Mutations in an antibody Fv modelled against an NTF2 fold protein

The target was an NTF2 fold domain-containing protein from Burkholderiales, or possibly one domain of it: MEISNIVHSEKMAAELAEVYIANIYGQKAAERQKPYLVTQVDGYWQVIGGMHKRQLGGTFEIHIAKDDGSILQLIHSR

The starting design was an antibody Fv: VH: EVQLVESGGGLVQPGGSLRLSCAASGFTFSSYSMSWVRQAPGKGLEWVATIFTSRGSTYYLDSVKGRFTISRDSSKNTLYLQMNSLRAEDTAVYYCAPNRHSRFAYWGQGTLVTVSS VL: DIQMTQSPSSLSASVGDRVTITCKASQNVFRLVAWYQQKPGKAPKTLIYLASRLHTGVPSRFSGSGSGTDFTLTISSLQPEDFATYFCLQSLATPSTFGQGTKVEIK

A model of the two together, with the target as the first chain:
């Protein structure tokens, strides 16, 4: 039996997004964009970093496959 | 059926301006980031600009920053590229390329921009 | 910027040959690599995305593999319509960058 739907909750999607963003853009970038906005989409999770008042720099948008947690798309605006 | 109809290319003198348009149909326009990709005669492909979906953030190739402006009008399903201060090196075929999941999912047939005296 | 380097720059092959094209990223791009085919005077066609996923309508003789920095496009049995130039693309970071292309010619 093949394991699928590994990323089956908002909580897990947010945690995995944090790991990806921290490793790609640094821990500070991941922390300062909390809390994350998580939206369930067919086949994947959309996780978007939060924008805070007077925040410099951009936010991330990452799409994470529900089945295996792989990155489908990654954008970091400034 | 996906259709992408580019227009607005032509011959222009250095320093001139052109506005490219790409009319799109056959997919949910708002769910795709939209890009312009160009190809100079006999050369490879070069990404020019993208407008992303979530907050409309725009990104540009360094050599066109400050001269080109990418925009879209979701009510008309149309992507634009305003090109100012054109240079000879901007001569290329310009493709409209919706992107999703880390690829250009569709490609227009291109519109030729020639910048020459 | 992330540089994508293709090998070879060109190759000659016969119908029925197995063709392998490689693309090396200057840094880890995970699996965010796509492959495109372009014939002279035509718009590119999307073949492979996310390193190994076949784009809709693409024949199964095309396959992709790799992760991290090393990526491969394979045509298992070259057909007459496959003579073209092939480009890889990374989409981890802006500017998205293409490889310089690999021209596949008839022998």
């Amino acid at each position: 039996m093949e394991i699928s739907n590994i990323v089956h909750s908002e909580k897990m999607a947010a945690e995995l997004a944090e790991v990806y963003i921290a490793n790609i853009y640094g821990q500070k970038a991941a922390e300062r964009q909390k809390p994350y906005l998580v939206t369930q989409v067919d086949g994947y999770w959309q996780v978007i970093g939060g924008m805070h008042k007077r925040q410099l720099g951009g936010t991330f948008e990452i799409h994470i496959a529900k089945d295996d947690g792989s990155i489908l798309q990654l954008i970091h605006s400034r | 059926e996906v259709q992408l109809v580019e227009s607005g290319g032509g011959l222009v003198q250095p320093g001139g301006s052109l506005r490219l348009s790409c009319a799109a149909s056959g997919f949910t326009f708002s769910s795709y980031s939209m890009s312009w990709v160009r190809q100079a005669p006999g050369k490879g492909l070069e990404w020019v600009a993208t407008i992303f979906t979530s907050r409309g953030s725009t990104y540009y190739l360094d050599s066109v920053k400050g001269r080109f402006t990418i925009s879209r009008d979701s009510s008309k399903n149309t992507l634009y590229l305003q090109m100012n201060s054109l240079r000879a090196e901007d001569t290329a075929v310009y493709y409209c390329a919706p992107n999703r999941h880390s690829r250009f999912a569709y490609w227009g047939q291109g519109t030729l921009v020639t910048v020459s005296s | 910027d992330i540089q994508m380097t293709q090998s070879p720059s060109s190759l000659s092959a016969s119908v029925g040959d197995r063709v392998t094209i490689t693309c090396k990223a200057s840094q880890n791009v995970f699996r965010l690599v796509a492959w495109y085919q372009q014939k002279p005077g035509k718009a590119p066609k999307t073949l492979i995305y996310l390193a190994s996923r076949l784009h809709t309508g693409v024949p199964s003789r095309f396959s992709g593999s790799g992760s991290g920095t090393d990526f491969t496009l394979t045509i298992s049995s070259l057909q007459p319509e496959d003579f073209a130039t092939y480009f890889c693309l990374q989409s981890l970071a802006t500017p998205s960058t293409f490889g310089q292309g690999t021209k596949v010619e008839i022998k």

Heavy and light chain residues carry the prefixes H: and L:, and target residues have none. Numbering is sequential along each chain. All structures and binding effects were computed, and none was measured.

The site centered on target residues I71 to S77, a largely hydrophobic strand and its flanking loops. In the starting design, CDR-H2 covered I75, H76 and S77 and hydrogen bonded to T59 and E61, while CDR-H3 met Y44, L72 and Q73. The light chain lay against I71, L72, L74 and the helix residue I24. Each variant was made from the best design so far, called the template, and compared with it.

H:S102→N, in CDR-H3, was predicted to be severely damaging. The serine had hydrogen bonded to the backbone of L72, and with asparagine the Fv had no reliable docked position. A bond to a strand's backbone demands precise spacing, which the longer amide side chain probably could not meet.

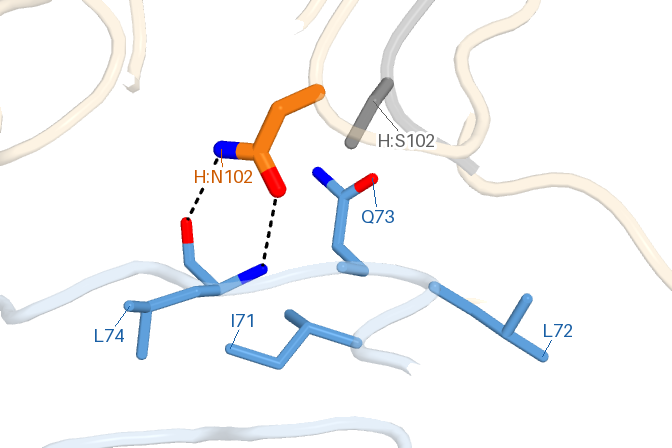
H:S102→N beside I71, L72, Q73 and L74, with the old side chain gray, the new one orange and the target's residues blue. Each close-up shows one of several predicted models, with close polar atoms joined by dashes; the description keeps to bonds found in a majority of the models.

H:F52→L in CDR-H2, together with H:S102→A, was computed to be unfavorable. H:F52 had rested against I75, and alanine lacks the hydroxyl that serine can offer the L72 backbone. The model could not place this variant with confidence, and the loss could not be assigned to either mutation.

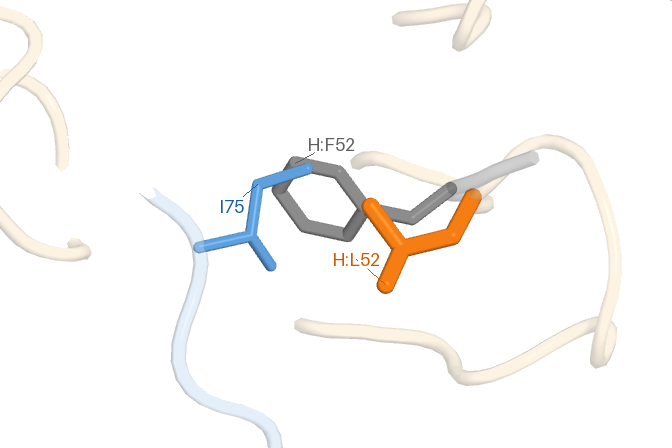
H:F52→L near I75, with the variant overlaid on the template's pose.

Combining H:S33→T in CDR-H1 with L:L32→F in CDR-L1 was predicted to impair binding. H:S33 had only grazed Q73 and I75, while L:L32 had packed against I71. Both replacements add bulk, so crowding was a possible cause, but the variant's position was too uncertain to show it.

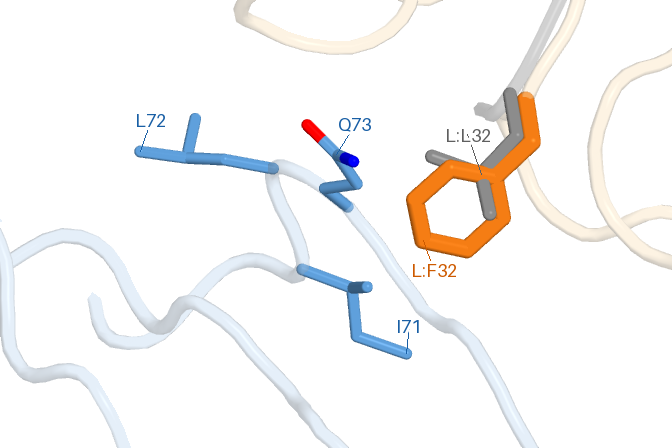
L:L32→F near I71, L72 and Q73, with the variant overlaid on the template's pose.

H:T53→H in CDR-H2 and L:R53→L in CDR-L2 were together predicted to be tolerated, with no clear gain. The threonine had brushed E61, and histidine extended that faint contact to Q46 and H63. The light chain lost a marginal touch on L72, while H:F52 gained packing on Q73. Neither mutated residue gripped the target before or after, which may explain the indifference. The template was kept.

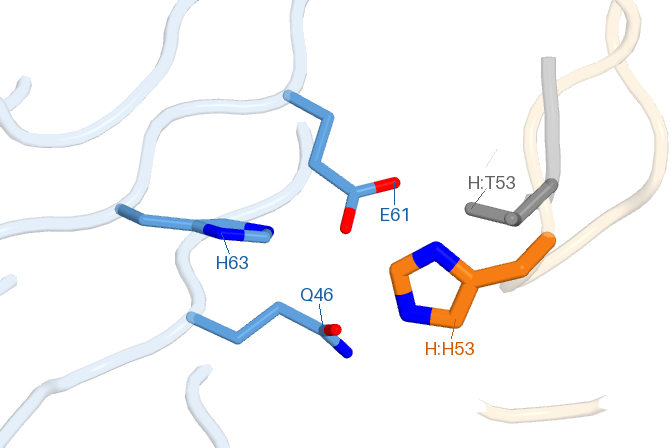
H:T53→H with Q46, E61 and H63.

With H:S57→P in CDR-H2 and L:L32→N, the Fv was far less likely to bind, by the model, and no dependable pose emerged. H:S57 had been in slight contact with S77. Proline restricts a loop's backbone, and asparagine put a polar group where leucine had covered the hydrophobic I71. Either could have been responsible.

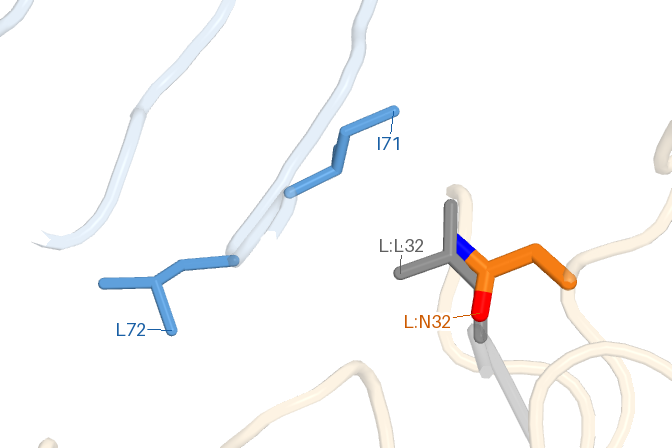
L:L32→N with I71 and L72.

L:S96→Y, in CDR-L3, was predicted to improve binding. Serine had made no lasting contact, whereas tyrosine just reached L74. The large ring may have filled space at the interface, although so light a touch explained little, especially as the backbone hydrogen bond from H:H101 to Q73 was lost. This variant became the template.

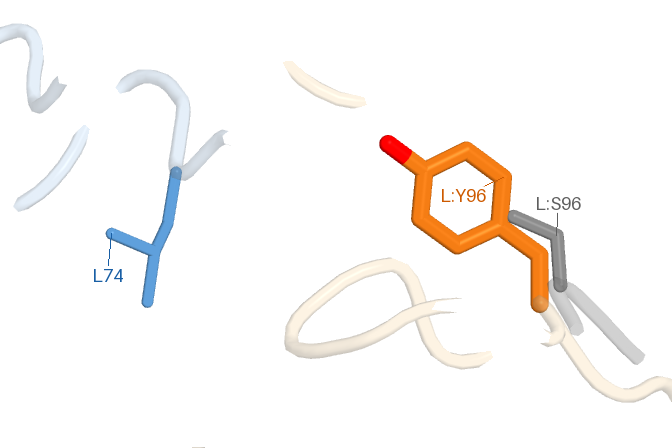
L:S96→Y with L74.

The pair L:F30→M in CDR-L1 and L:S91→G in CDR-L3 was computed to be unfavorable. In the template, L:F30 lay against Y20, I24 and I71, and methionine kept the two isoleucines but lost Y20. Position L:91 skimmed L74 with either residue. A flat ring may have covered this patch better than a flexible chain, or glycine may have loosened CDR-L3.

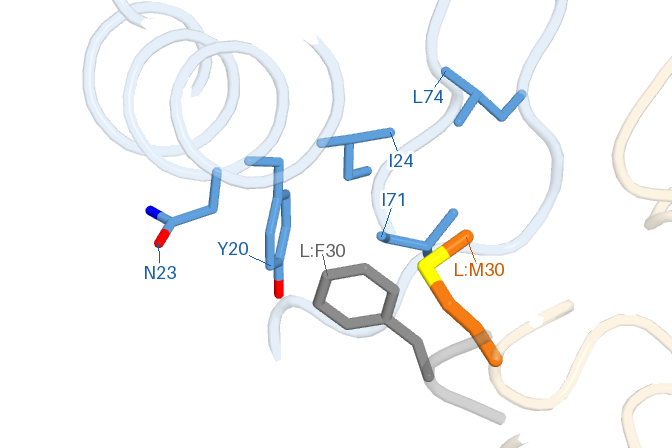
L:F30→M with Y20, N23, I24, I71 and L74.

H:H101→Y in CDR-H3, made with L:A93→V in CDR-L3, was predicted to be advantageous. The histidine had packed on L72, and tyrosine packed instead on Y44, pairing two aromatic side chains. Valine came lightly against I24, Y25 and L74, where alanine had no stable contact. Both added nonpolar surface facing the target, though their shares of the gain were unknown. Both were carried forward.

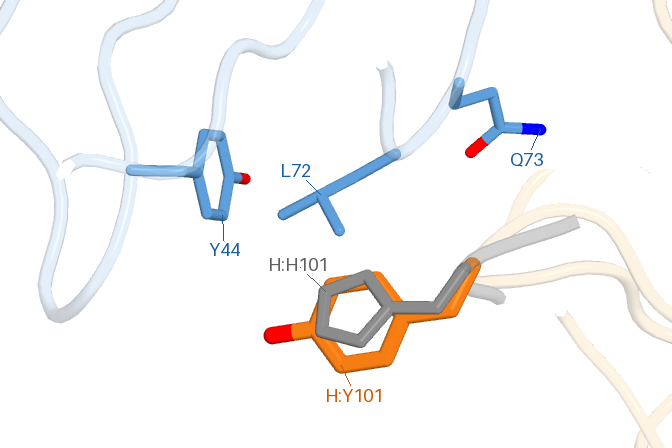
H:H101→Y with Y44, L72 and Q73.

L:L92→V, in CDR-L3, left the Fv less likely to bind, by the model. Leucine had packed against L74. The shorter valine gave up that contact, while its backbone hydrogen bonded to Y25. The bond from H:R55 to T59 and the packing of L:F30 on Y20 also disappeared. In this template, the new bond apparently did not repay those losses.

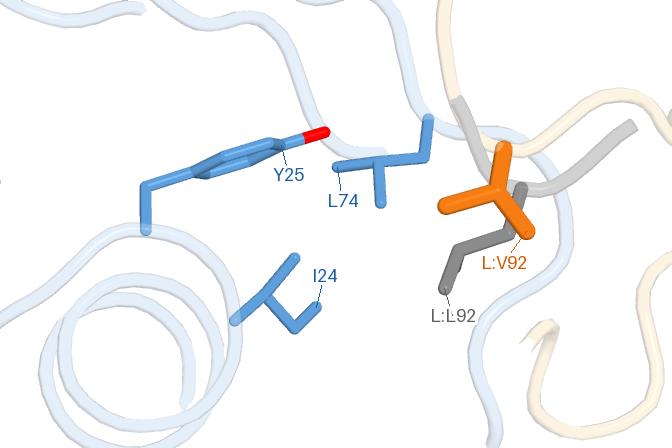
L:L92→V with I24, Y25 and L74.

L:L32→F, this time alone, was predicted to be damaging. Phenylalanine kept the contact with I71 and added L74, and H:S102 gained a backbone-to-backbone bond with L72. However, L:F30 came away from Y20 and I71, and L:L92 from L74. The ring seemed to win its contacts by displacing its neighbors, suggesting that leucine was already the better size.

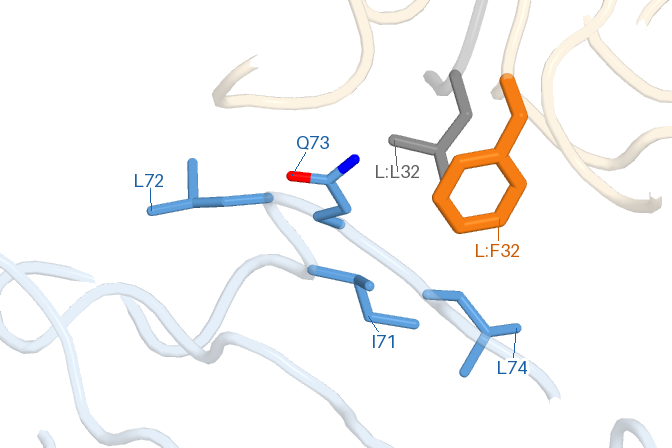
L:L32→F with I71, L72, Q73 and L74.

H:F52→T was computed to be favorable. Threonine still packed on I75, but the surrounding hydrogen bonds changed. H:S33 bonded to Q73 and H:T53 to Q46 and E61, while the bonds from H:S54 to E61, H:R55 to T59 and H:N99 to Q73 were lost. Removing the ring perhaps let the heavy chain settle differently against these polar residues. The mutation joined the template.

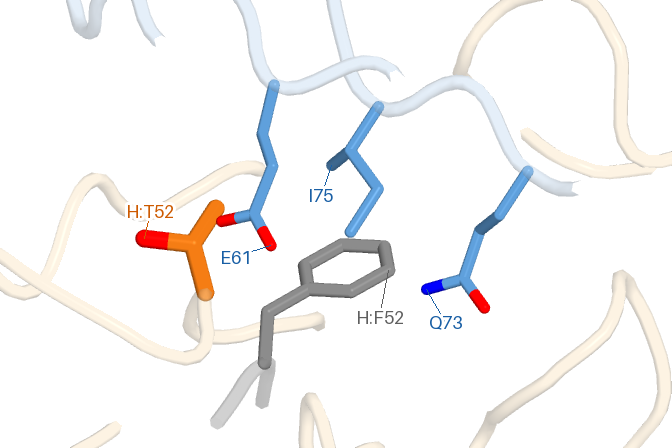
H:F52→T with E61, Q73 and I75.

L:F30→Y was predicted to leave binding essentially unchanged. By now L:F30 packed only on I24, and tyrosine did the same. The ring apparently supplied what was needed, and the added hydroxyl found no partner on the target. Phenylalanine stayed in the template.

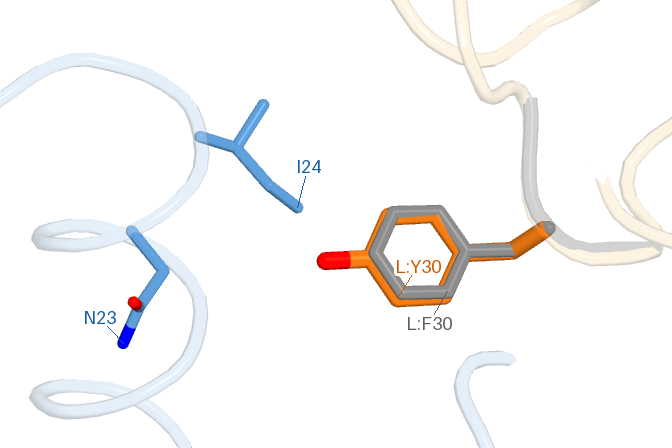
L:F30→Y with N23 and I24.

H:R100→G, in CDR-H3, was predicted to impair binding severely. The arginine had made only glancing contacts with V41, Y44 and Q73, yet without it the model found no convincing pose. Those contacts hardly accounted for so large an effect. Glycine may have let the loop flex, unsettling the adjacent H:Y101 and H:S102.

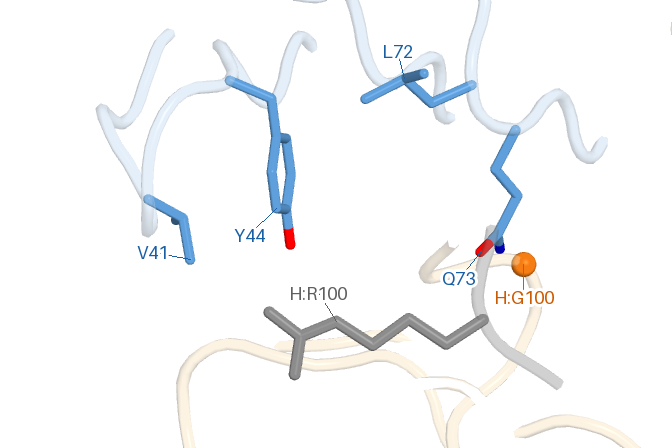
H:R100→G with V41, Y44, L72 and Q73.

H:N99→G in CDR-H3, combined with L:L92→E, was computed to be strongly unfavorable. Glycine lost the asparagine's faint contact with Q73. L:L92, which in this template packed on I24 and bonded to Y25 through its backbone, gave way to a glutamate that hydrogen bonded to Y25 and formed a salt bridge with R78. Meanwhile, H:S33 lost its bond to Q73, H:T53 its bond to E61, and H:S57 its packing on G58. A charge beside hydrophobic residues or a slackened CDR-H3 could each have outweighed the salt bridge.

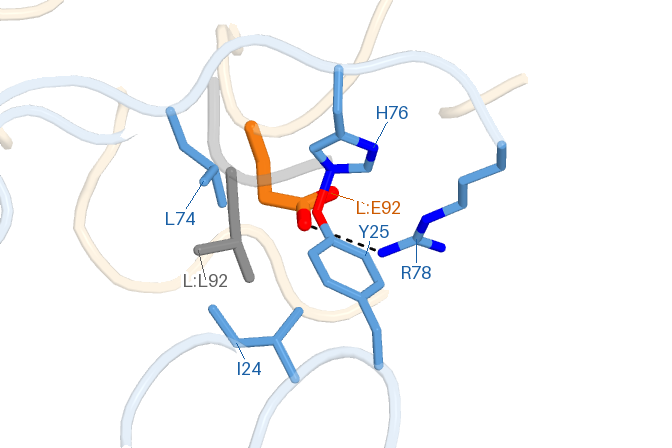
L:L92→E with I24, Y25, L74, H76 and R78.

H:R55→G in CDR-H2, together with L:L92→V, made the Fv more likely to bind, by the model. H:R55 no longer had a steady partner, and glycine had none either. Valine kept the backbone bond to Y25 but left I24. Elsewhere, L:L32 gained packing on L74 and L:V93 on S77, while H:T53 lost its bond to Q46. Valine alone had been unfavorable earlier, so the difference could lie in H:R55→G or in the altered template, where L:L92 no longer packed on L74. Both mutations were carried forward.

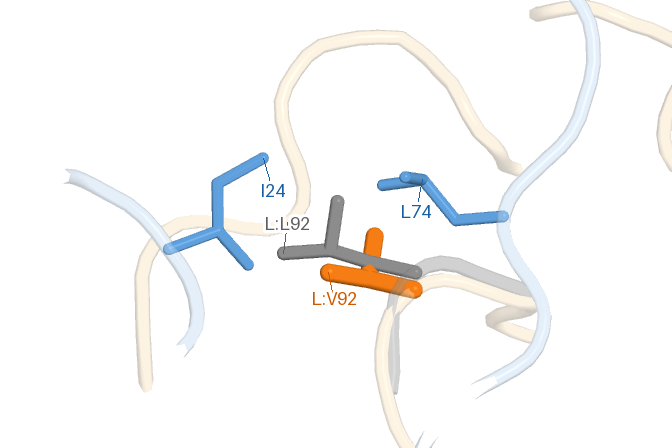
L:L92→V with I24 and L74.

H:T52→K was predicted to be tolerated but no better. Lysine retained the packing on I75, lay along E61, and hydrogen bonded to T59 and to the backbones of T59 and F60. The cost of immobilizing a long, charged side chain and stripping its water may have cancelled these additions. Threonine was kept.

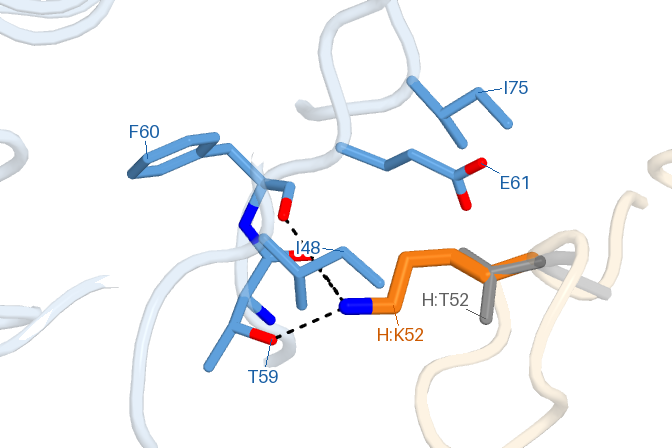
H:T52→K with I48, T59, F60, E61 and I75.

The best design overall carried H:F52→T, H:R55→G, H:H101→Y, L:L92→V, L:A93→V and L:S96→Y. It had a confidently modelled interface and was predicted to bind far better than the start: VH: EVQLVESGGGLVQPGGSLRLSCAASGFTFSSYSMSWVRQAPGKGLEWVATITTSGGSTYYLDSVKGRFTISRDSSKNTLYLQMNSLRAEDTAVYYCAPNRYSRFAYWGQGTLVTVSS VL: DIQMTQSPSSLSASVGDRVTITCKASQNVFRLVAWYQQKPGKAPKTLIYLASRLHTGVPSRFSGSGSGTDFTLTISSLQPEDFATYFCLQSVVTPYTFGQGTKVEIK

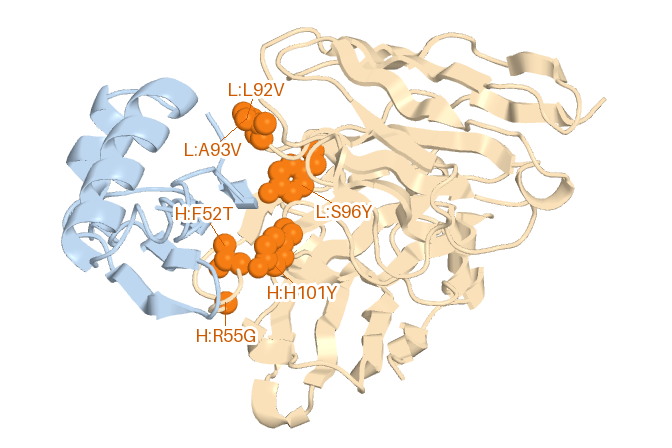
The whole final complex, with the target pale blue, the binder pale orange and side chains that differ from the start as orange spheres.

Overall, the predictions favored nonpolar cover over the strand from L72 to I75, with hydrogen bonds to its backbone. In the final model, H:S102 bonded to the backbone of L72, L:Y96 to that of L74, and L:T94 to that of the adjoining H76. H:R100 and H:Y101 held Y44, with H:Y101 also packing on L72 and bonding to Q73. The preferred side chains were a small hydroxyl at H:102, arginine at H:100, and tyrosine at L:96 and, as part of a pair of mutations, H:101.

On the light chain side, the model favored a ring at L:30 against I24 and leucine at L:32 against I71 and L74, with L:L50 covering L72. L:V92 and L:V93 met Y25, although the preference at L:92 depended on the rest of the design. In CDR-H2, threonine or lysine at H:52 suited the polar surroundings of I75 better than phenylalanine. H:T53 bonded to E61, and H:S57 and H:Y59 to T59, with H:Y59 also spanning G58 and I75 to S77.

The predictions argued against asparagine at H:102, glycine at H:100 and phenylalanine at L:32. They also cast doubt on proline at H:57, glycine at H:99, asparagine at L:32 and glutamate at L:92, which were seen only in pairs. Extra hydrogen bonds or a salt bridge did not by themselves improve predicted binding, so a new contact was best judged by what happened to its neighbors.